Engineer: The target is a DUF3106 domain-containing protein from Myxococcota.

Target sequence: MNGLMEATRQRLEHWETRLQRALTRSSPAAQARIQRELMELWDRKHALPELSEEQLRTLHTHLQREPSEWLRTPMASAA

Starting nanobody, numbered sequentially: QVQLVESGGGVVQPGRSLRLSCAASGSISKFISMGWYRQAPGKQRELVASIYRRGGSTNYADSVKGRFTISRDNSKNTMYLQMNSLKPEDTAVYYCYARYLRLDSPLPLDIDEYWGQGTQVTVSS

Structure prediction before any mutation:
Amino acid sequence: MNGLMEATRQRLEHWETRLQRALTRSSPAAQARIQRELMELWDRKHALPELSEEQLRTLHTHLQREPSEWLRTPMASAA
Amino acid sequence: QVQLVESGGGVVQPGRSLRLSCAASGSISKFISMGWYRQAPGKQRELVASIYRRGGSTNYADSVKGRFTISRDNSKNTMYLQMNSLKPEDTAVYYCYARYLRLDSPLPLDIDEYWGQGTQVTVSS
């Protein structure tokens, strides 16, 4: 559990760092999208202690790819 | 389901302060994060501040660091944004949001997102 959680945290922080670097070099429109992806990563990072082992494994697997490839655009009341 | 209602907006002179409130119809302790966006006319929404359930961690846009403070009071189911040293550039509609992480979701941890109606803040001489 702690090993998988730490490995998952490291992958989250890897993508966070890459997105933060991209943010400083991006157009205003791209900045909005990148900030949205950062918010998605931050929420999941803060949720790590609450996840089951199955959920941690699933998230860890998705983090092998760029966030844009597995994150869903929120469609709740905004649509 | 959850309703969010903002209050505290208004018209103020530069250098003054306002405090925005975001009252929830239910417990805010379950949200993984809450925060504020703002949108000025002709611009995209900008994330202003976020606060996280665990540890009370906060995040701020560079343009408001040192001037704005986000907080929450779980006993009152209310989140606040203290806005000090207001500038004309802070003029916008401010929206509160809350995000619930669906721990029962089978995919990459779906998130439900709730928004308030917005409150206008105008900083003008």

All effects on binding discussed here, and the structures behind them, are computed rather than measured.

What happens with Y52G/R99V in the binder?

Analyst: Tyr52 in CDR2 rests against the target's Trp42 and His46. Arg99 in CDR3 forms salt bridges with target Glu40 and Asp43 and touches Met39, though it sits near the like-charged Arg36 and Arg44. Predicted binding is far weaker, with no reliable placement on the target. Losing both a ring and a charge probably removes too much, so the start remains the working design.

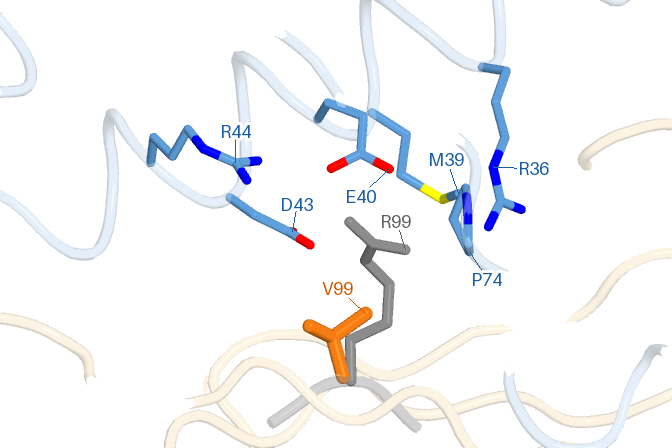
R99V laid onto the earlier pose near target Glu40 and Asp43, with the old side chain gray, the new one orange and target residues blue. Only one of the repeated predictions is pictured each time, with dashes for its possible hydrogen bonds; some don't hold up in repeat predictions, and the text doesn't count them.

Engineer: And R53L/L109I?

Analyst: The binder's Arg53 pairs with target Glu50. Its Leu109 contacts target Leu51, Gln55 and Leu59 and makes a backbone hydrogen bond to Arg44. Computed binding goes down. Leu53 finds no steady partner, although binder Arg54 takes over the salt bridge. Ile109 keeps the hydrogen bond but loses Leu51 and Gln55. Either mutation could be responsible.

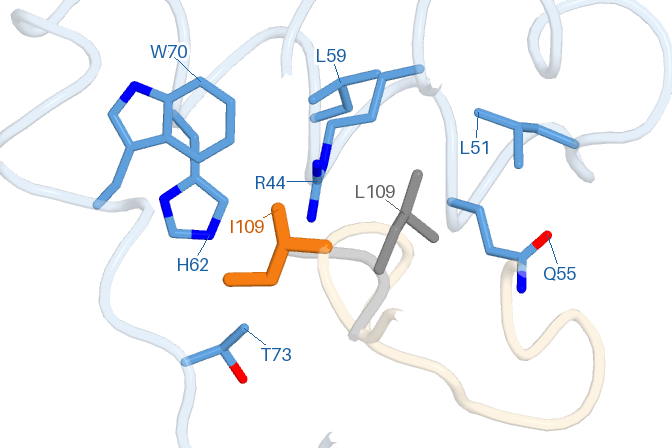
L109I beside target Arg44, Leu51, Gln55 and Leu59.

Engineer: What about Y52F/R99K?

Analyst: This removes the hydroxyl from the ring facing target Trp42 and His46, and swaps the arginine bridging Glu40 and Asp43 for another positive residue. Predicted affinity is much lower. Phe52 keeps both contacts, but Lys99 holds only Asp43. Arginine's broad guanidinium group may span two acids in a way lysine cannot.

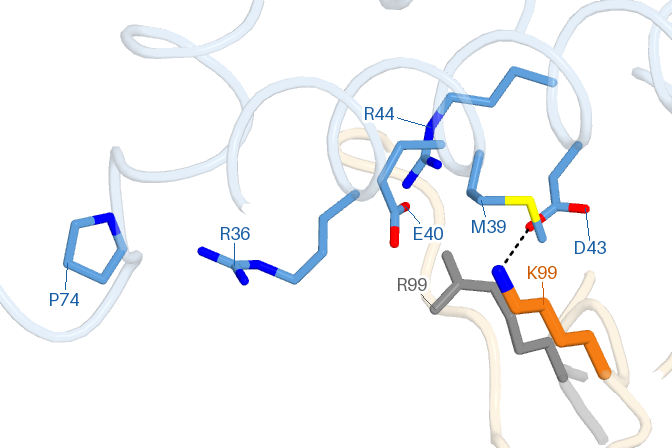
R99K with target Met39, Glu40 and Asp43.

Engineer: How does R99A/S105D fare?

Analyst: Binder Arg99 holds those two acids, while Ser105 in CDR3 only grazes target Gln55. Computed binding drops sharply, and no dependable pose emerges. The lost salt bridges are the likelier cause, though the added negative charge may contribute.

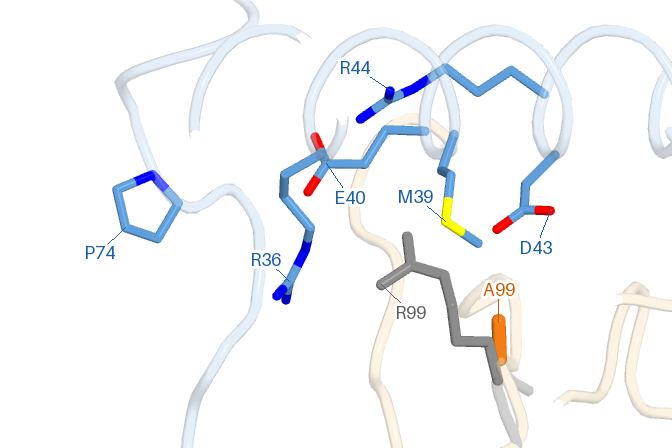
R99A near target Glu40, Asp43 and Arg44.

Engineer: What does Y52F/L107F do?

Analyst: Tyr52 lies against target Trp42 and His46, and Leu107 in CDR3 has no consistent contact. Predicted binding is stronger, making this the working design. Phe52 keeps its partners, and Phe107 reaches target Thr58 and His62. The larger ring plausibly covers helix surface that leucine leaves bare, though the two mutations arrive together.

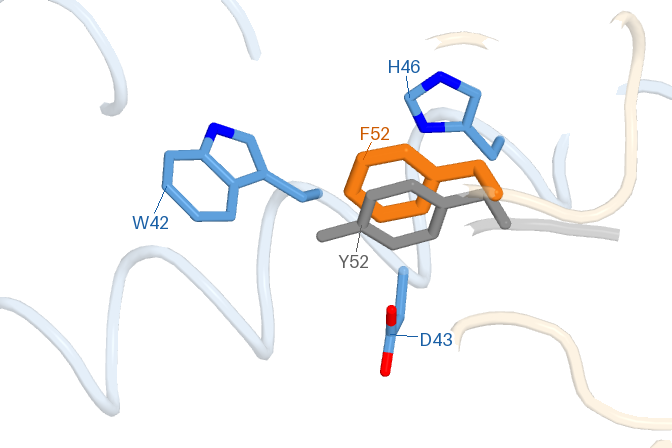
Y52F against target Trp42, Asp43 and His46.

Engineer: From there, R99Y/L109S?

Analyst: Binder Arg99 still bridges target Glu40 and Asp43, and Leu109's backbone bonds to target Arg44. Predicted affinity is far lower, and the binder's position becomes uncertain. Tyrosine offers bulk without charge, and serine gives up a hydrophobic side chain; both could matter.

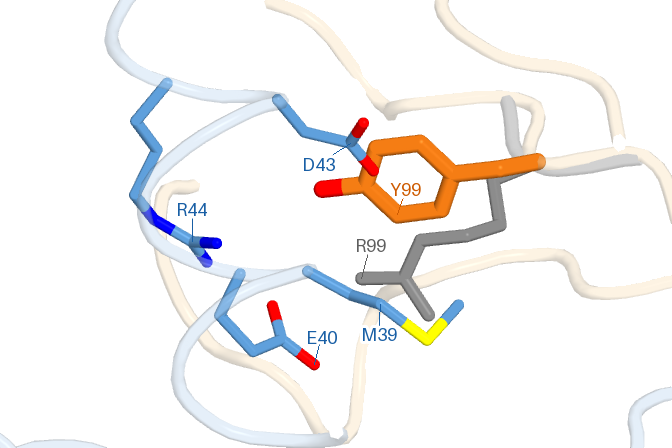
R99Y laid onto the earlier pose, with target Met39, Glu40, Asp43 and Arg44.

Engineer: What comes of R53I/L101F?

Analyst: Arg53 has its salt bridge to target Glu50, and Leu101 in CDR3 just brushes target Ala47. Computed binding falls steeply, leaving no trustworthy pose. Isoleucine cannot pair with an acid and phenylalanine might crowd the helix, but there are no contacts to tell these explanations apart.

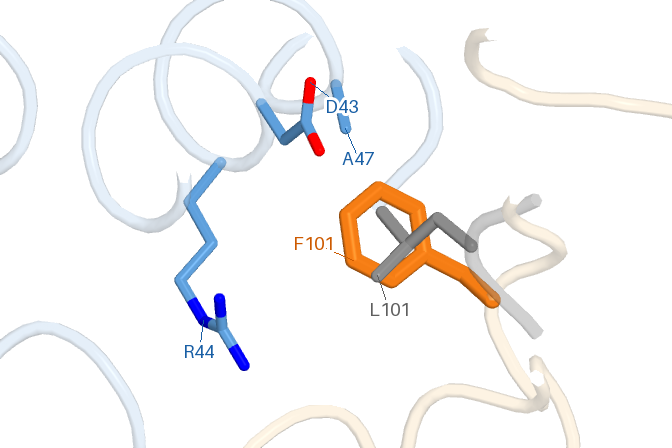
L101F near target Asp43, Arg44 and Ala47.

Engineer: And I32L/F107L?

Analyst: Ile32 in CDR1 nestles against target Asp43, His46 and Ala47, while Phe107 covers Thr58 and His62. Predicted binding is much weaker. Leu32 keeps the same partners, whereas Leu107 has none. That suggests the ring at 107 matters, though the altered shape at 32 may also cost something.

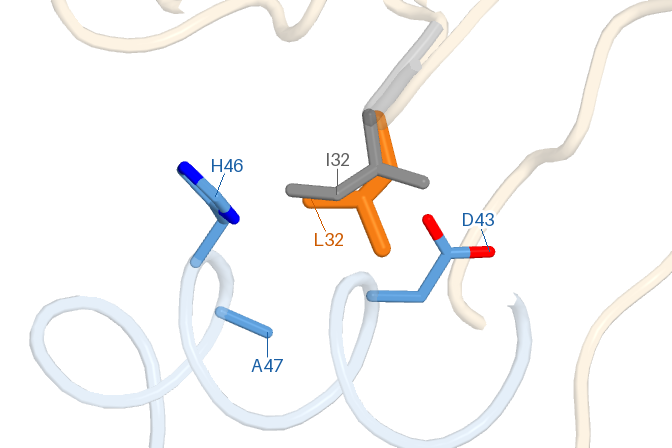
I32L against target Asp43, His46 and Ala47.

Engineer: How about N59R/D112E?

Analyst: Asn59 in CDR2 touches target Trp42, and Asp112 in CDR3 has no lasting partner. Computed binding goes up, and both mutations join the working design. Arg59 stays on Trp42 and adds a salt bridge to target Glu16. Glu112 only skims target Met75, and binder Ser57 gains a hydrogen bond to His46. Arginine's reach and charge seem the likeliest explanation.

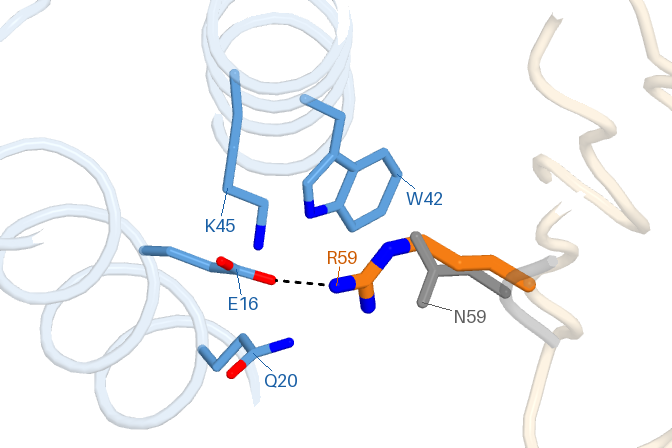
N59R with target Glu16, Gln20, Trp42 and Lys45.

Engineer: What follows from L109F/I111V?

Analyst: In this design, binder Leu109 contacts target Leu51 and Gln55 and bonds to Arg44 through its backbone. Ile111 rests on target Pro74 and shares a backbone hydrogen bond with Met75. Predicted affinity is higher, so this becomes the working design.

Phe109 keeps the same partners, and Val111 retains only Pro74. Binder Leu101 now meets target Arg44, and Leu103 meets Glu50 and Leu51, although binder Asp110 loses its salt bridge to Arg72 and Arg99 leaves Met39. The pair may let CDR3 settle more snugly overall.

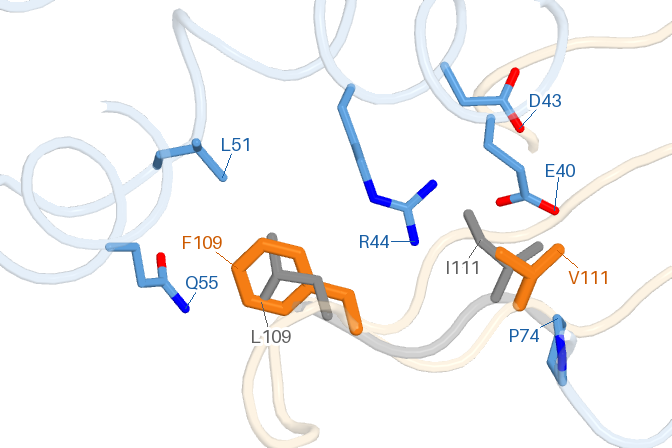
L109F and I111V among target Arg44, Leu51, Gln55 and Pro74.

Engineer: And F107V/P108T?

Analyst: Binder Phe107 now lies across target Thr58, Leu59, His62 and Trp70. Pro108 also touches Trp70 and makes a backbone hydrogen bond to Arg44. Predicted binding is weaker. Val107 hardly reaches Thr58 and His62, Thr108 has no steady contact, and binder Leu101 loses Arg44. Valine is probably too small for this patch, and losing proline may loosen the loop.

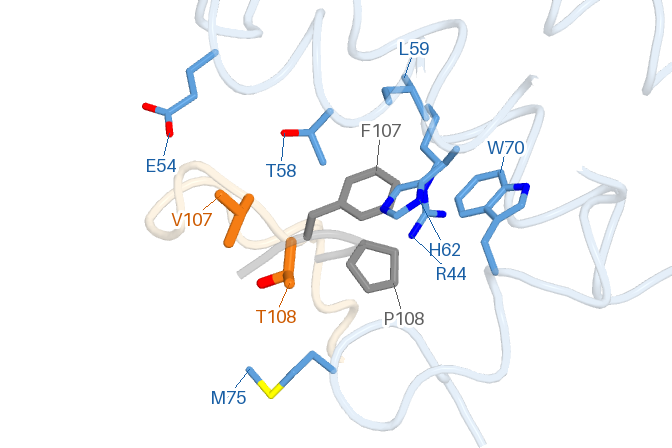
F107V and P108T near target Arg44, Thr58, Leu59, His62 and Trp70.

Engineer: What does R54N/Y97M give?

Analyst: Binder Arg54 leans on target Pro49, and Tyr97 on target Met39. Computed binding is about the same, and the working design stays. Asn54 keeps Pro49 and adds hydrogen bonds to target Glu50 and the His46 backbone. Met97 makes no steady contact, but binder Arg99 regains Met39. Gains and losses may cancel, or both positions may be tolerant.

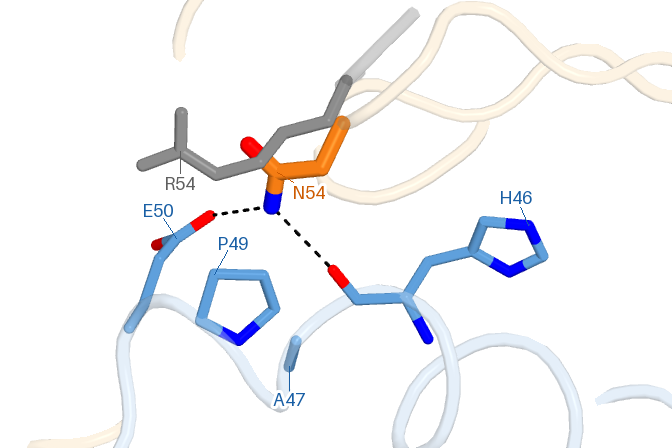
R54N beside target His46, Pro49 and Glu50.

Engineer: What about I32V/R99S?

Analyst: Binder Ile32 sits on target Asp43, His46 and Ala47, and Arg99 pairs with Glu40 and Asp43. Predicted affinity is far lower, with no credible binding pose. Serine cannot replace the salt bridges, and trimming residue 32 may weaken the same patch further.

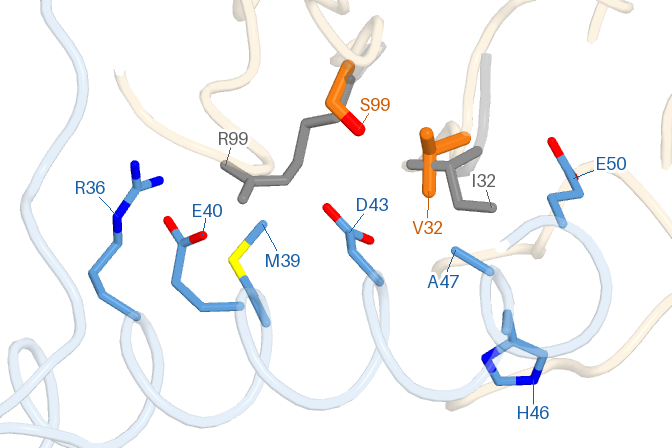
I32V and R99S laid onto the earlier pose, near target Glu40, Asp43, His46 and Ala47.

Engineer: How does R54K/S57T turn out?

Analyst: Arg54 contacts target Pro49, and Ser57, also in CDR2, hydrogen-bonds to target His46. Predicted binding is essentially unchanged, so neither is carried forward. Lys54 keeps Pro49 but approaches the like-charged target Arg9, while Thr57 only grazes His46. Neither the arginine nor that hydrogen bond appears essential.

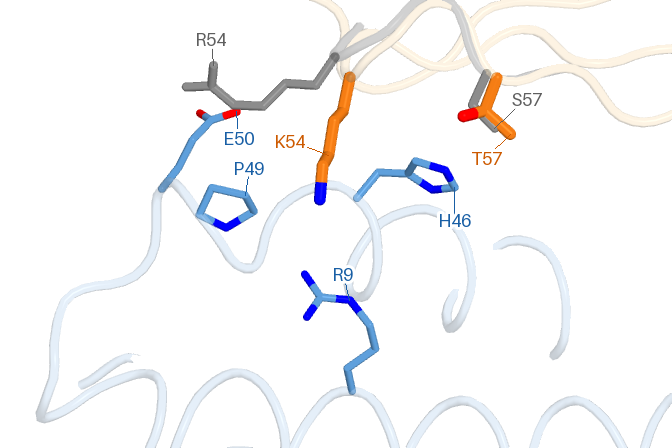
R54K and S57T with target Arg9, His46, Pro49 and Glu50.

Engineer: And R59G/L101E?

Analyst: Binder Arg59 pairs with target Glu16 and lies on Trp42, close to the like-charged Lys45. Leu101 rests against target Arg44. Computed binding goes down a long way, and no pose is convincing. Glycine removes the side chain that makes both contacts at 59, and glutamate puts a charge where leucine packs, so either could hurt.

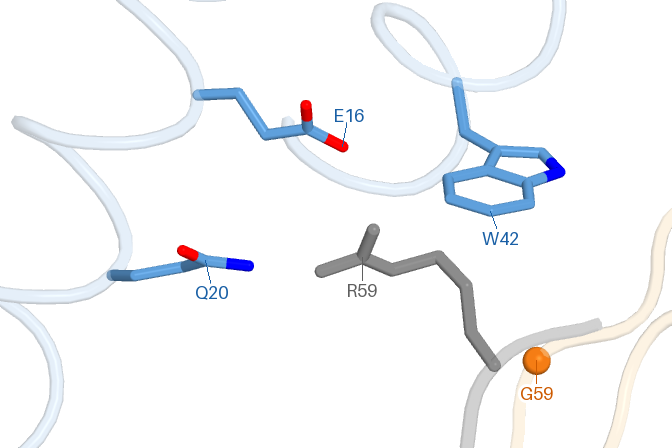
R59G near target Glu16, Gln20 and Trp42.

Engineer: What happens with R59V/L103P?

Analyst: Arg59 again starts on target Glu16 and Trp42. Binder Leu103 touches target Glu50 and Leu51, with a backbone hydrogen bond to Gln55. Predicted binding is much weaker. Val59 keeps Trp42 but loses the salt bridge, Pro103 keeps only the hydrogen bond, and binder Phe107 slips off target Trp70. Lost charge pairing and disturbed CDR3 packing are both plausible causes.

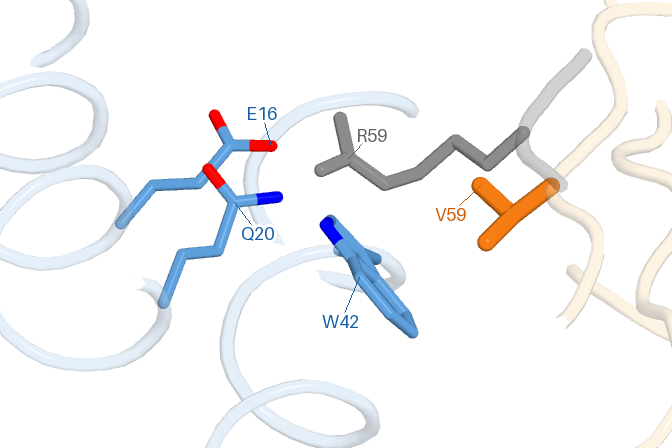
R59V beside target Glu16, Gln20 and Trp42.

Engineer: And F52L/S57T?

Analyst: Binder Phe52 contacts target Trp42 and His46, and Ser57 bonds to His46. Predicted affinity is lower. Leu52 keeps only His46, Thr57 has no steady partner, and binder Arg54 leaves target Pro49. Since S57T is tolerated alongside R54K, the missing ring against Trp42 is the likelier cause.

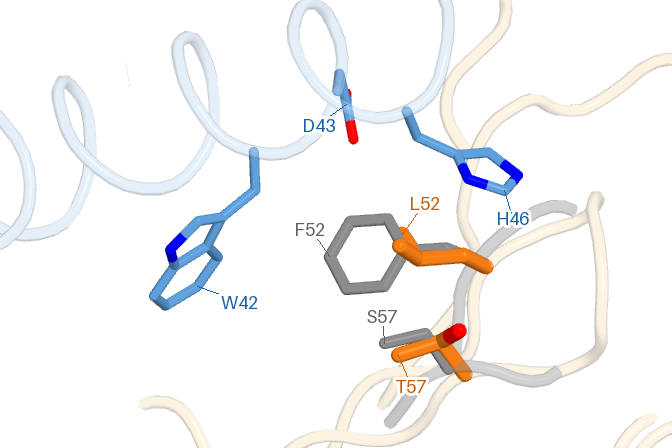
F52L and S57T near target Trp42, Asp43 and His46.

Engineer: Which design comes out best overall?

Analyst: The one carrying Y52F/N59R/L107F/L109F/I111V/D112E. Its predicted binding is far stronger than the start's, and its interface is modelled with confidence.

Final sequence: QVQLVESGGGVVQPGRSLRLSCAASGSISKFISMGWYRQAPGKQRELVASIFRRGGSTRYADSVKGRFTISRDNSKNTMYLQMNSLKPEDTAVYYCYARYLRLDSPFPFDVEEYWGQGTQVTVSS

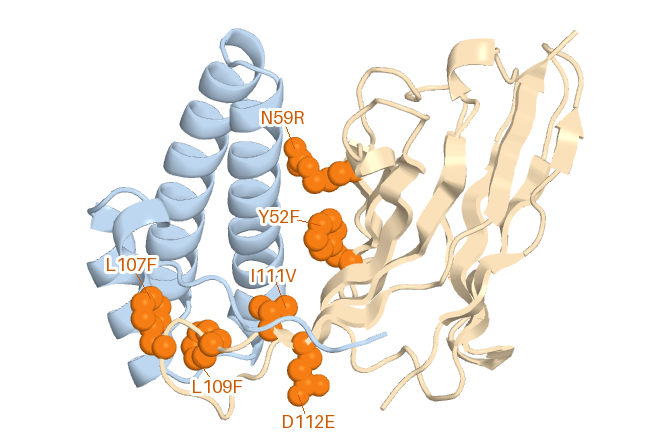
The whole final complex, with the target pale blue, the binder pale orange and the side chains that differ from the start as orange spheres.

Engineer: So what does this target want from a binder?

Analyst: The predictions favor arginines facing its acids: binder Arg99 for Glu40 and Asp43, Arg59 for Glu16 and, less certainly, Arg53 for Glu50. They favor an aromatic ring at binder position 52 against target Trp42 and His46, and another at 107 across Thr58, Leu59, His62 and Trp70.

Hydrophobic binder residues complete the fit. Ile32 sits by target Ala47, Leu101 by Arg44, Leu103 and Phe109 by Leu51, and Val111 by Pro74, while Pro108 and Phe109 hold Arg44 through their backbones. Binder positions 54, 57 and 97 look more forgiving.

Above all, the predictions argue against replacing Arg99, since every variant that does so, even with lysine, has far weaker computed binding. They also disfavor shrinking the rings at 52 and 107 or removing the charges at 53 and 59. Because every step changes two residues, each position's role remains an inference.